The target is an HTH cro/C1-type domain-containing protein from Rhizobium.

Target sequence: MHVFRLPKGALIDMNMVSKIAKSPVAPSVGALLAEARLARGYSLDDVAETTGLTVAEVAALENDADFDASRIRRTASALGILEKICDAPR

Starting nanobody, numbered sequentially along its chain: QVQLVESGGGLVQAGGSLRLSCAASGFTGDALMMAWFRRAPGKEREFVAAIRWSDGGTFYTDSVKGRFTISRDHAKNTVSLQMNSLRPEDTAVYYCATEPKSTGALYWGQGTRVTVSA

Backbone model:
């Protein structure tokens, strides 16, 4: 892996380098789910039981390895953060 | 059965540092995640920091970012919490938690007391 300099608006100078690798860091969906679960003190098993998912499925969502909208919404709902995930379409 | 052994708590002046340790045992294989929570006097238990075993990814509550560092021993289901720039509001009982791969459940230690004096 090497450092990227964007072609258009290429970051030749030091303050412009932020545009390639940095935008304001928004948490991933998986990170939001994991944070919510940890904040509530819930185990993966607790969430799996509530959502009807397996432990492996919940872990995959948290690791950004599964982007299925239905599983995300079920998990976010169980964690009380559906609004944070779902300010977009349902 | 799952056991957690915490150590490293104590009394320290504001601005000081402490390092907590926790070893988890009594389950097969690795943890999925190990974490620290704390309970301050008169408050509910709150999340502090966690480390995910699969990739070493770390999570911190906002009030400790930049001051606390969670780290792991990959081979032994052991985590440490390095607490720097301690403040009186960090005074709490700190609990280690583990989430074994074999169960997916959270198990809790007995807690170690940290007191930060002004």
């Amino acid at each position: 892996m090497h450092v990227f300099r964007l072609p258009k608006g290429a970051l030749i100078d030091m303050n412009m380098v932020s545009k390639i690798a940095k935008s304001p860091v928004a948490p991933s969906v998986g990170a939001l789910l994991a944070e919510a679960r940890l904040a509530r003190g819930y185990s993966l098993d607790d969430v799996a039981e509530t959502t009807g998912l397996t432990v492996a499925e919940v872990a995959a969502l948290e690791n950004d390895a599964d982007f299925d909208a239905s599983r995300i919404r079920r998990t976010a709902s169980a964690l009380g953060i559906l609004e944070k995930i779902c300010d977009a379409p349902r | 059965q799952v056991q957690l052994v915490e150590s490293g708590g104590g009394l320290v002046q504001a601005g000081g540092s402490l390092r907590l340790s926790c070893a988890a045992s009594g389950f097969t294989g690795d943890a999925l995640m190990m974490a620290w929570f704390r309970r301050a006097p008169g408050k509910e238990r709150e999340f502090v920091a966690a480390i995910r075993w699969s990739d070493g990814g770390t999570f911190y509550t906002d009030s400790v970012k930049g001051r606390f560092t969670i780290s792991r021993d990959h081979a032994k289901n052991t985590v440490s919490l390095q607490m720097n720039s301690l403040r009186p509001e960090d005074t709490a009982v700190y609990y280690c938690a583990t989430e074994p791969k074999s169960t997916g459940a959270l198990y809790w230690g007995q807690g170690t007391r940290v007191t930060v004096s002004a």

Every structure and binding effect here is a computed prediction, and none is measured.

## Trial 1: Positions 57, 101 and 105

We begin with G57R, K101S and A105R, which together are predicted to boost binding greatly. The starting nanobody has no reliable placement on the target, but this variant does. In CDR3, Arg105 rests against target Asp45, plausibly helped by their opposite charges, while Ser101 finds no lasting partner. Arg57 in CDR2 only grazes the surface. We cannot divide the credit, and all three mutations enter the baseline.

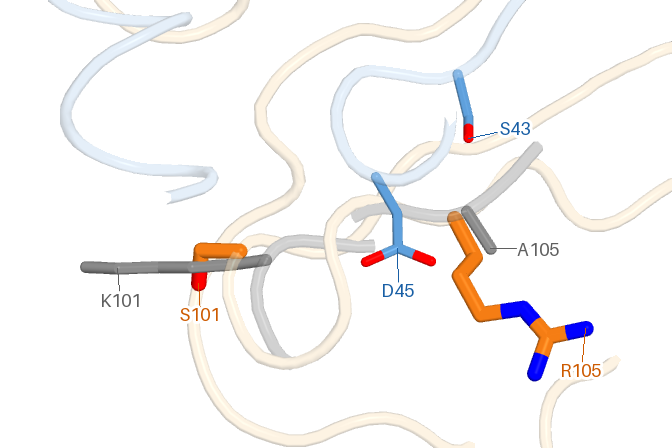
A105R and K101S are shown with target Ser43 and Asp45, with old side chains gray, new ones orange and target residues blue. In every panel, a dashed line is a polar contact in that particular model; the text follows the consensus of the predictions, so the two can differ.

## Trial 2: Positions 32, 33 and 57

With L32Y, M33A and R57K, the nanobody badly underperforms the baseline in silico. In CDR1, Leu32 and Met33 normally meet target Leu44 and Leu38, respectively. The variant loses its defined pose, perhaps because alanine is too short to cover Leu38.

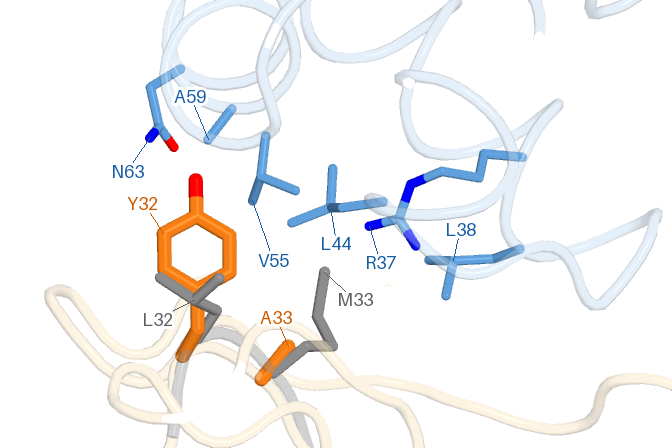
L32Y and M33A are overlaid on the baseline pose near target Leu38 and Leu44.

## Trial 3: Positions 33, 104 and 106

Next, M33W, G104F and L106V are predicted to diminish binding sharply. The baseline's Gly104 uses its backbone to hydrogen-bond with target Ser43 and the backbones of Leu44 and Asp45, while binder Leu106 leans on that serine. Large rings may obstruct such a close approach, and the variant does not dock convincingly.

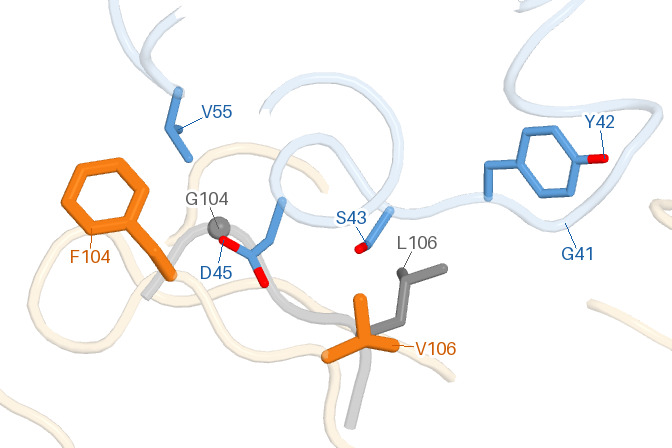
G104F and L106V appear on the baseline pose beside target Ser43 and Asp45.

## Trial 4: Positions 57, 59 and 99

Combining R57L, F59D and E99L gives a variant that underperforms heavily in silico. Phe59 in CDR2 covers Ala34, Glu35 and Leu38 on a target helix, an unwelcoming patch for aspartate. Glu99 in CDR3 forms a salt bridge with target Arg37 and a hydrogen bond to the target's Leu44 backbone, and leucine can do neither. Either loss could explain the now uncertain pose.

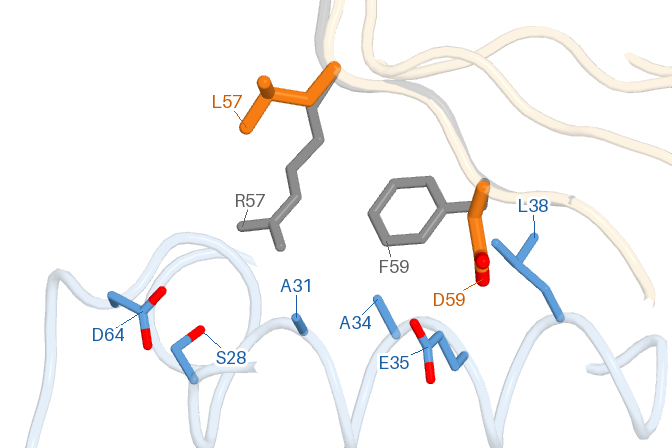
F59D and R57L are superimposed on the baseline pose near target Ala31, Glu35 and Leu38.

## Trial 5: Positions 52 and 104

R52S with G104H is predicted to diminish binding greatly. Arg52 in CDR2 hydrogen-bonds to target Asn63 and the backbone of target Glu62. Serine probably cannot reach that far, and histidine may disturb the CDR3 backbone pairing. No dependable pose remains.

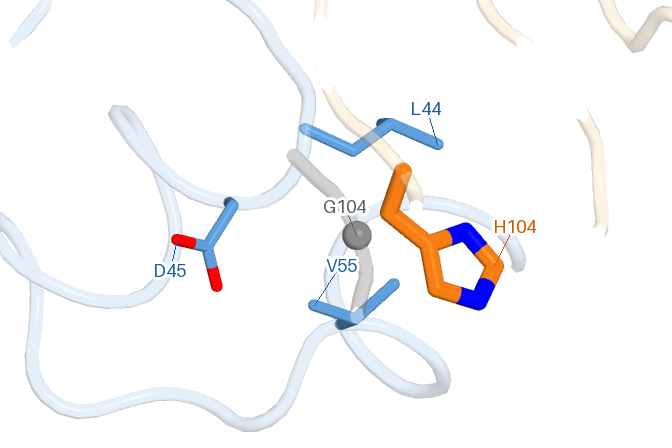
G104H is shown with target Leu44, Asp45 and Val55.

## Trial 6: Positions 52, 103 and 105

Now take R52I, T103R and R105N, which underperform by a wide margin in silico. Isoleucine's side chain cannot supply Arg52's hydrogen bonds, and asparagine removes the positive charge beside target Asp45. Binder Thr103 only skims the target to begin with. With the variant's placement unresolved, any of these changes could contribute.

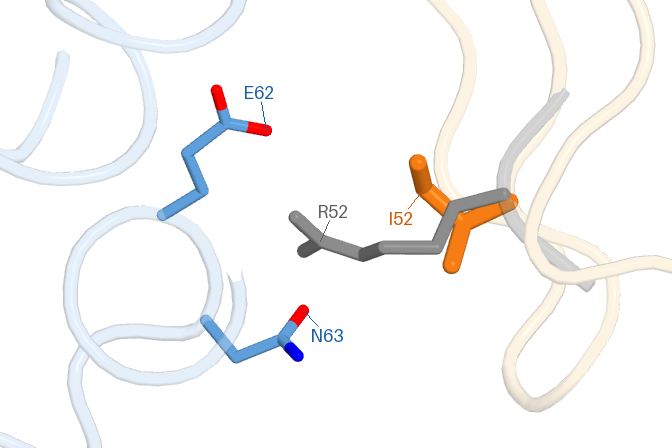
R52I is laid onto the baseline pose beside target Glu62 and Asn63.

## Trial 7: Positions 52 and 99

R52L and E99T are predicted to diminish binding severely. Leucine offers no polar group to target Glu62 or Asn63, and short, neutral threonine cannot form a salt bridge with target Arg37. Removing two polar anchors at once likely explains why no clear pose emerges.

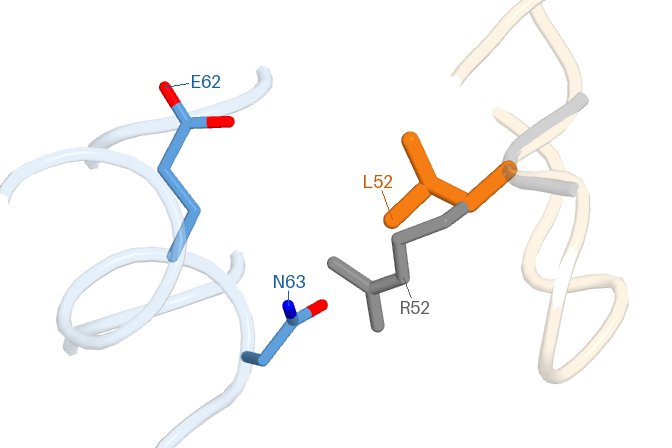
R52L appears on the baseline pose with target Glu62 and Asn63.

## Trial 8: Positions 57 and 106

The variant carrying R57L and L106H outperforms the baseline in silico. Leu57 remains peripheral, brushing target Ala31, and His106 takes over leucine's contact with target Ser43. Elsewhere, binder Leu32 gains contacts with target Ala59, Glu62 and Asn63, while several others disappear, including Arg52's hydrogen bond to target Asn63. This exchange does not clearly explain the gain. Both mutations join the baseline.

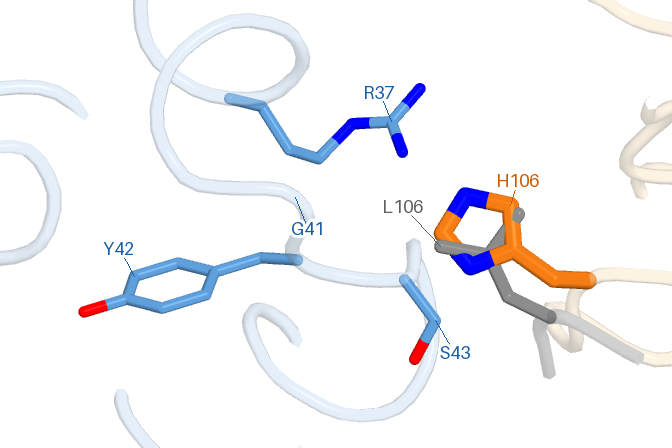
L106H is shown with target Arg37, Gly41, Tyr42 and Ser43.

## Trial 9: Positions 33, 100 and 101

Together, M33A, P100E and S101A are predicted to diminish binding steeply. The original residues touch only lightly, Met33 around target Leu38 and the other two around target Leu44, so contacts say little about why docking becomes unreliable. Replacing proline may loosen the shape of CDR3.

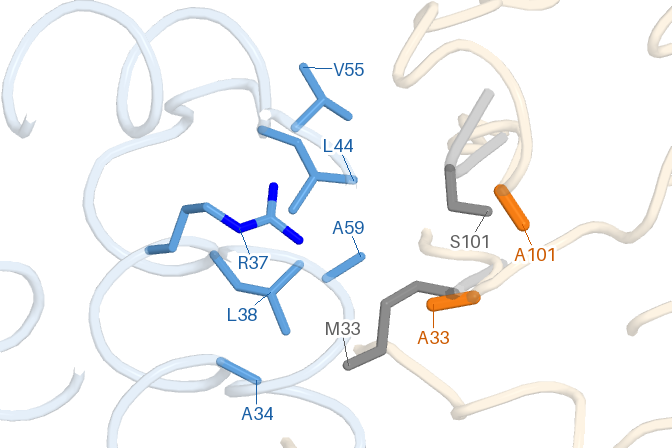
M33A and S101A are overlaid on the baseline pose near target Leu38, Leu44 and Val55.

## Trial 10: Positions 101 and 106

In silico, S101Y plus H106E greatly underperforms the baseline. Tyrosine adds bulk where serine just reaches target Leu44, Val55 and Ala59. Glutamate brings negative charge to the contact with target Ser43, possibly too near the target's aspartates. Without a trustworthy pose, both explanations are tentative.

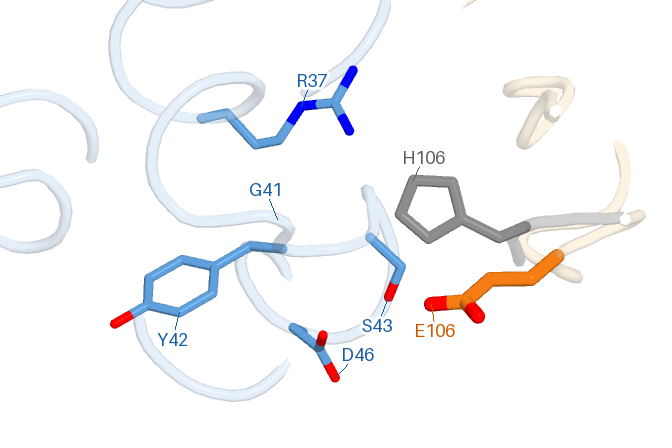
H106E is placed on the baseline pose near target Ser43 and Asp46.

## Trial 11: Positions 101, 104 and 105

S101M, G104Q and R105D are predicted to diminish binding. Met101 now sits against target Ala59 and Asn63, and Gln104 against target Val55. However, glycine's backbone hydrogen bonds are gone, Asp105 has no stable partner, and binder Phe47 and Ala50 release target Ala39 and Leu38, respectively. The added packing apparently cannot repay those losses.

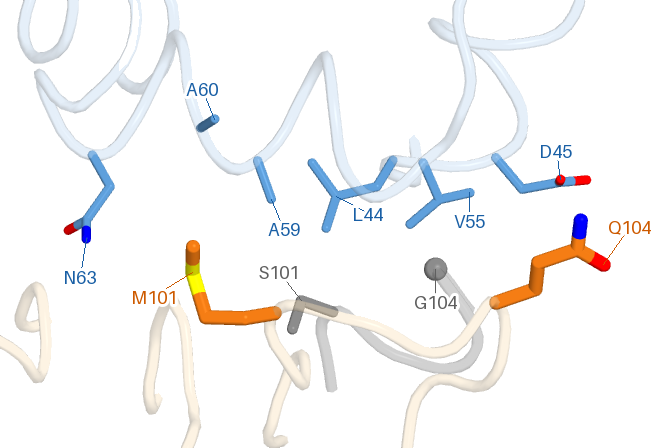
S101M and G104Q are shown with target Asp45, Val55, Ala59 and Asn63.

## Trial 12: Positions 31, 32 and 106

A31I, L32Y and H106L are predicted to boost binding. Tyr32 keeps leucine's packing against target Leu44 and Ala59 and adds a hydrogen bond to target Glu62, suiting a partly greasy, partly polar patch. Ile31, like the alanine before it, makes no persistent contact, and Leu106 returns to target Ser43.

Binder Met33 and Phe37 regain their packing on target Leu38 and Gly41, respectively. Arg52 recovers its hydrogen bond to target Asn63 but loses a salt bridge with target Asp64. Tyrosine is a plausible contributor, though it is not tested alone. All three mutations carry into the baseline.

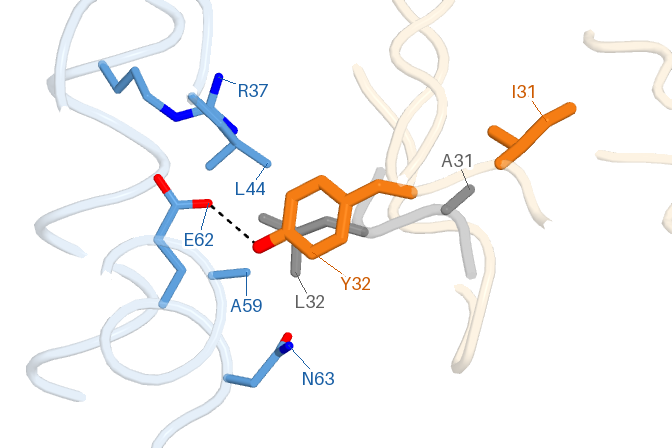
L32Y and A31I appear with target Leu44, Ala59 and Glu62.

## Trial 13: Positions 52, 57 and 104

With R52Y, L57F and G104R, the design underperforms drastically in silico. Position 57 is at the fringe, so suspicion falls on the other two for the undefined pose. Tyrosine may miss arginine's hydrogen bonds to target Glu62 and Asn63, and Arg104 may disrupt the backbone pairing.

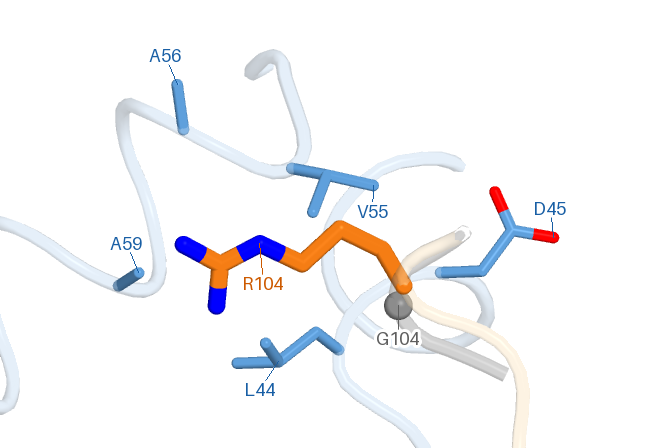
G104R is superimposed on the baseline pose near target Leu44, Asp45 and Val55.

## Trial 14: Positions 52, 103 and 106

R52G, T103R and L106I are predicted to diminish binding strongly. Glycine removes the side chain that reaches target Glu62 and Asn63. Arg103 adds bulk at a glancing contact, and Ile106 changes the branching beside target Ser43. The pose is again doubtful, as in every variant that replaces Arg52.

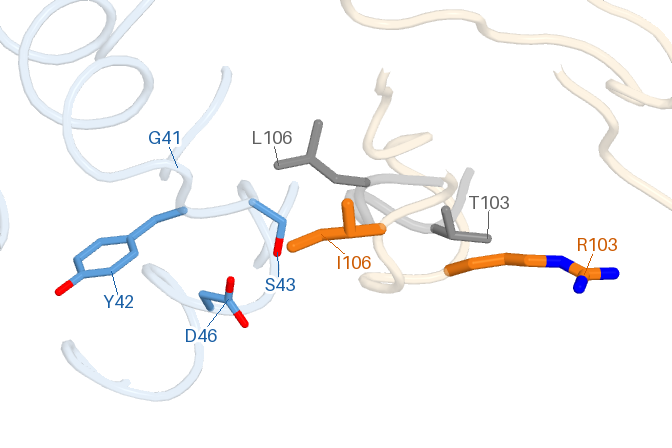
L106I and T103R are laid onto the baseline pose with target Ser43 and Asp46.

## Trial 15: Positions 32, 50 and 99

The combination of Y32F, A50Y and E99R underperforms severely in silico. Phenylalanine lacks the hydroxyl for bonding to target Glu62, and tyrosine may not fit where Ala50 in CDR2 meets target Leu38. Arg99 would face target Arg37 with a like charge. No credible placement survives to distinguish these explanations.

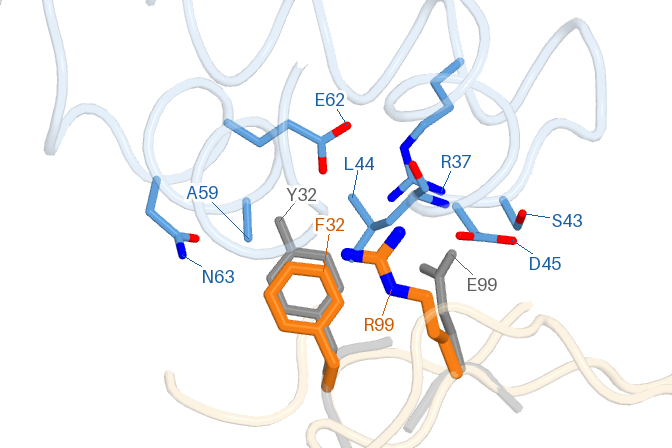
E99R and Y32F appear on the baseline pose near target Arg37, Leu44 and Glu62.

## Trial 16: Positions 99 and 106

E99Y and L106N are predicted to diminish binding greatly. Tyr99 lies against target Leu38, and Asn106 still meets target Ser43 while hydrogen-bonding to the target's Gly41 backbone. But Glu99's bonds to target Arg37 and Leu44 vanish, as does a baseline salt bridge between binder Arg105 and target Asp45. Those interactions seem worth more than their replacements.

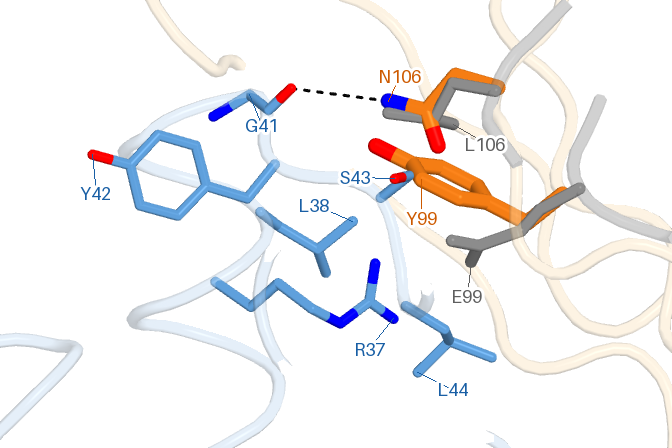
E99Y and L106N are shown with target Arg37, Leu38, Gly41 and Ser43.

## Trial 17: Positions 32, 101 and 103

Y32K, S101F and T103Y underperform the baseline by a large margin in silico. Lys32 forms a salt bridge with target Glu62, Phe101 meets target Ala59, and Tyr103 holds no contact. The pose shifts, and binder Ala50 and Phe59 leave target Leu38. Repulsion may add to the cost, since Lys32 lies near target Arg37 and binder Glu99 near target Glu62.

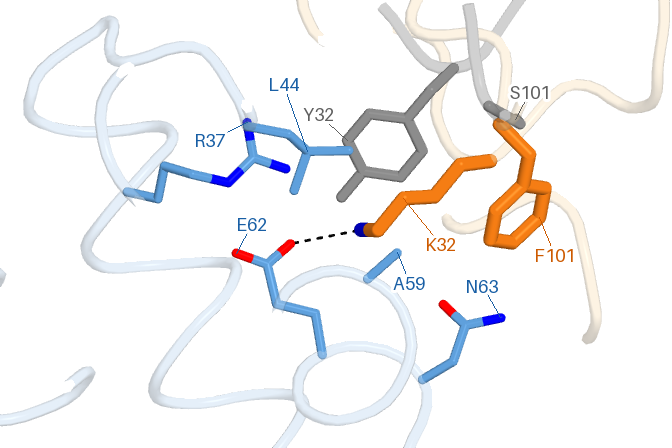
Y32K and S101F appear with target Arg37, Ala59 and Glu62.

## What this target wants

The best design comes from trial 12. It carries A31I, L32Y, G57L, K101S and A105R relative to the start, which it far outperforms in silico, and its interface is confidently predicted.

Final sequence: QVQLVESGGGLVQAGGSLRLSCAASGFTGDIYMMAWFRRAPGKEREFVAAIRWSDGLTFYTDSVKGRFTISRDHAKNTVSLQMNSLRPEDTAVYYCATEPSSTGRLYWGQGTRVTVSA

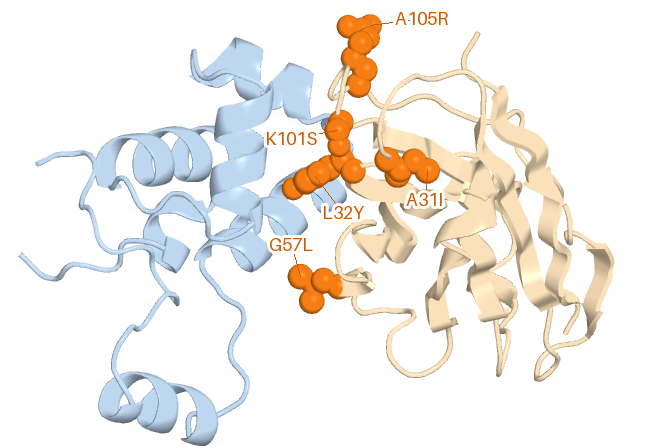
The final complex shows the target in pale blue and the binder in pale orange, with side chains that differ from the start as orange spheres.

Because the mutations come in groups, preferences at single positions are inferences. The predictions favor hydrophobic cover for target Leu38 from binder Met33, Phe47, Phe59 and a small Ala50, with framework Phe37 against target Gly41. Around that patch, they favor matched polar partners: an acidic Glu99 for target Arg37, a long Arg52 for target Glu62 and Asn63, a basic Arg105 for target Asp45, and a Tyr32 that both packs and hydrogen-bonds. They also favor glycine at binder position 104 for backbone pairing, and leucine or histidine at 106 against target Ser43.

The predictions argue against replacing binder Arg52 or Glu99, enlarging Gly104, uncovering target Leu38, or bringing like charges near target Arg37 and Glu62.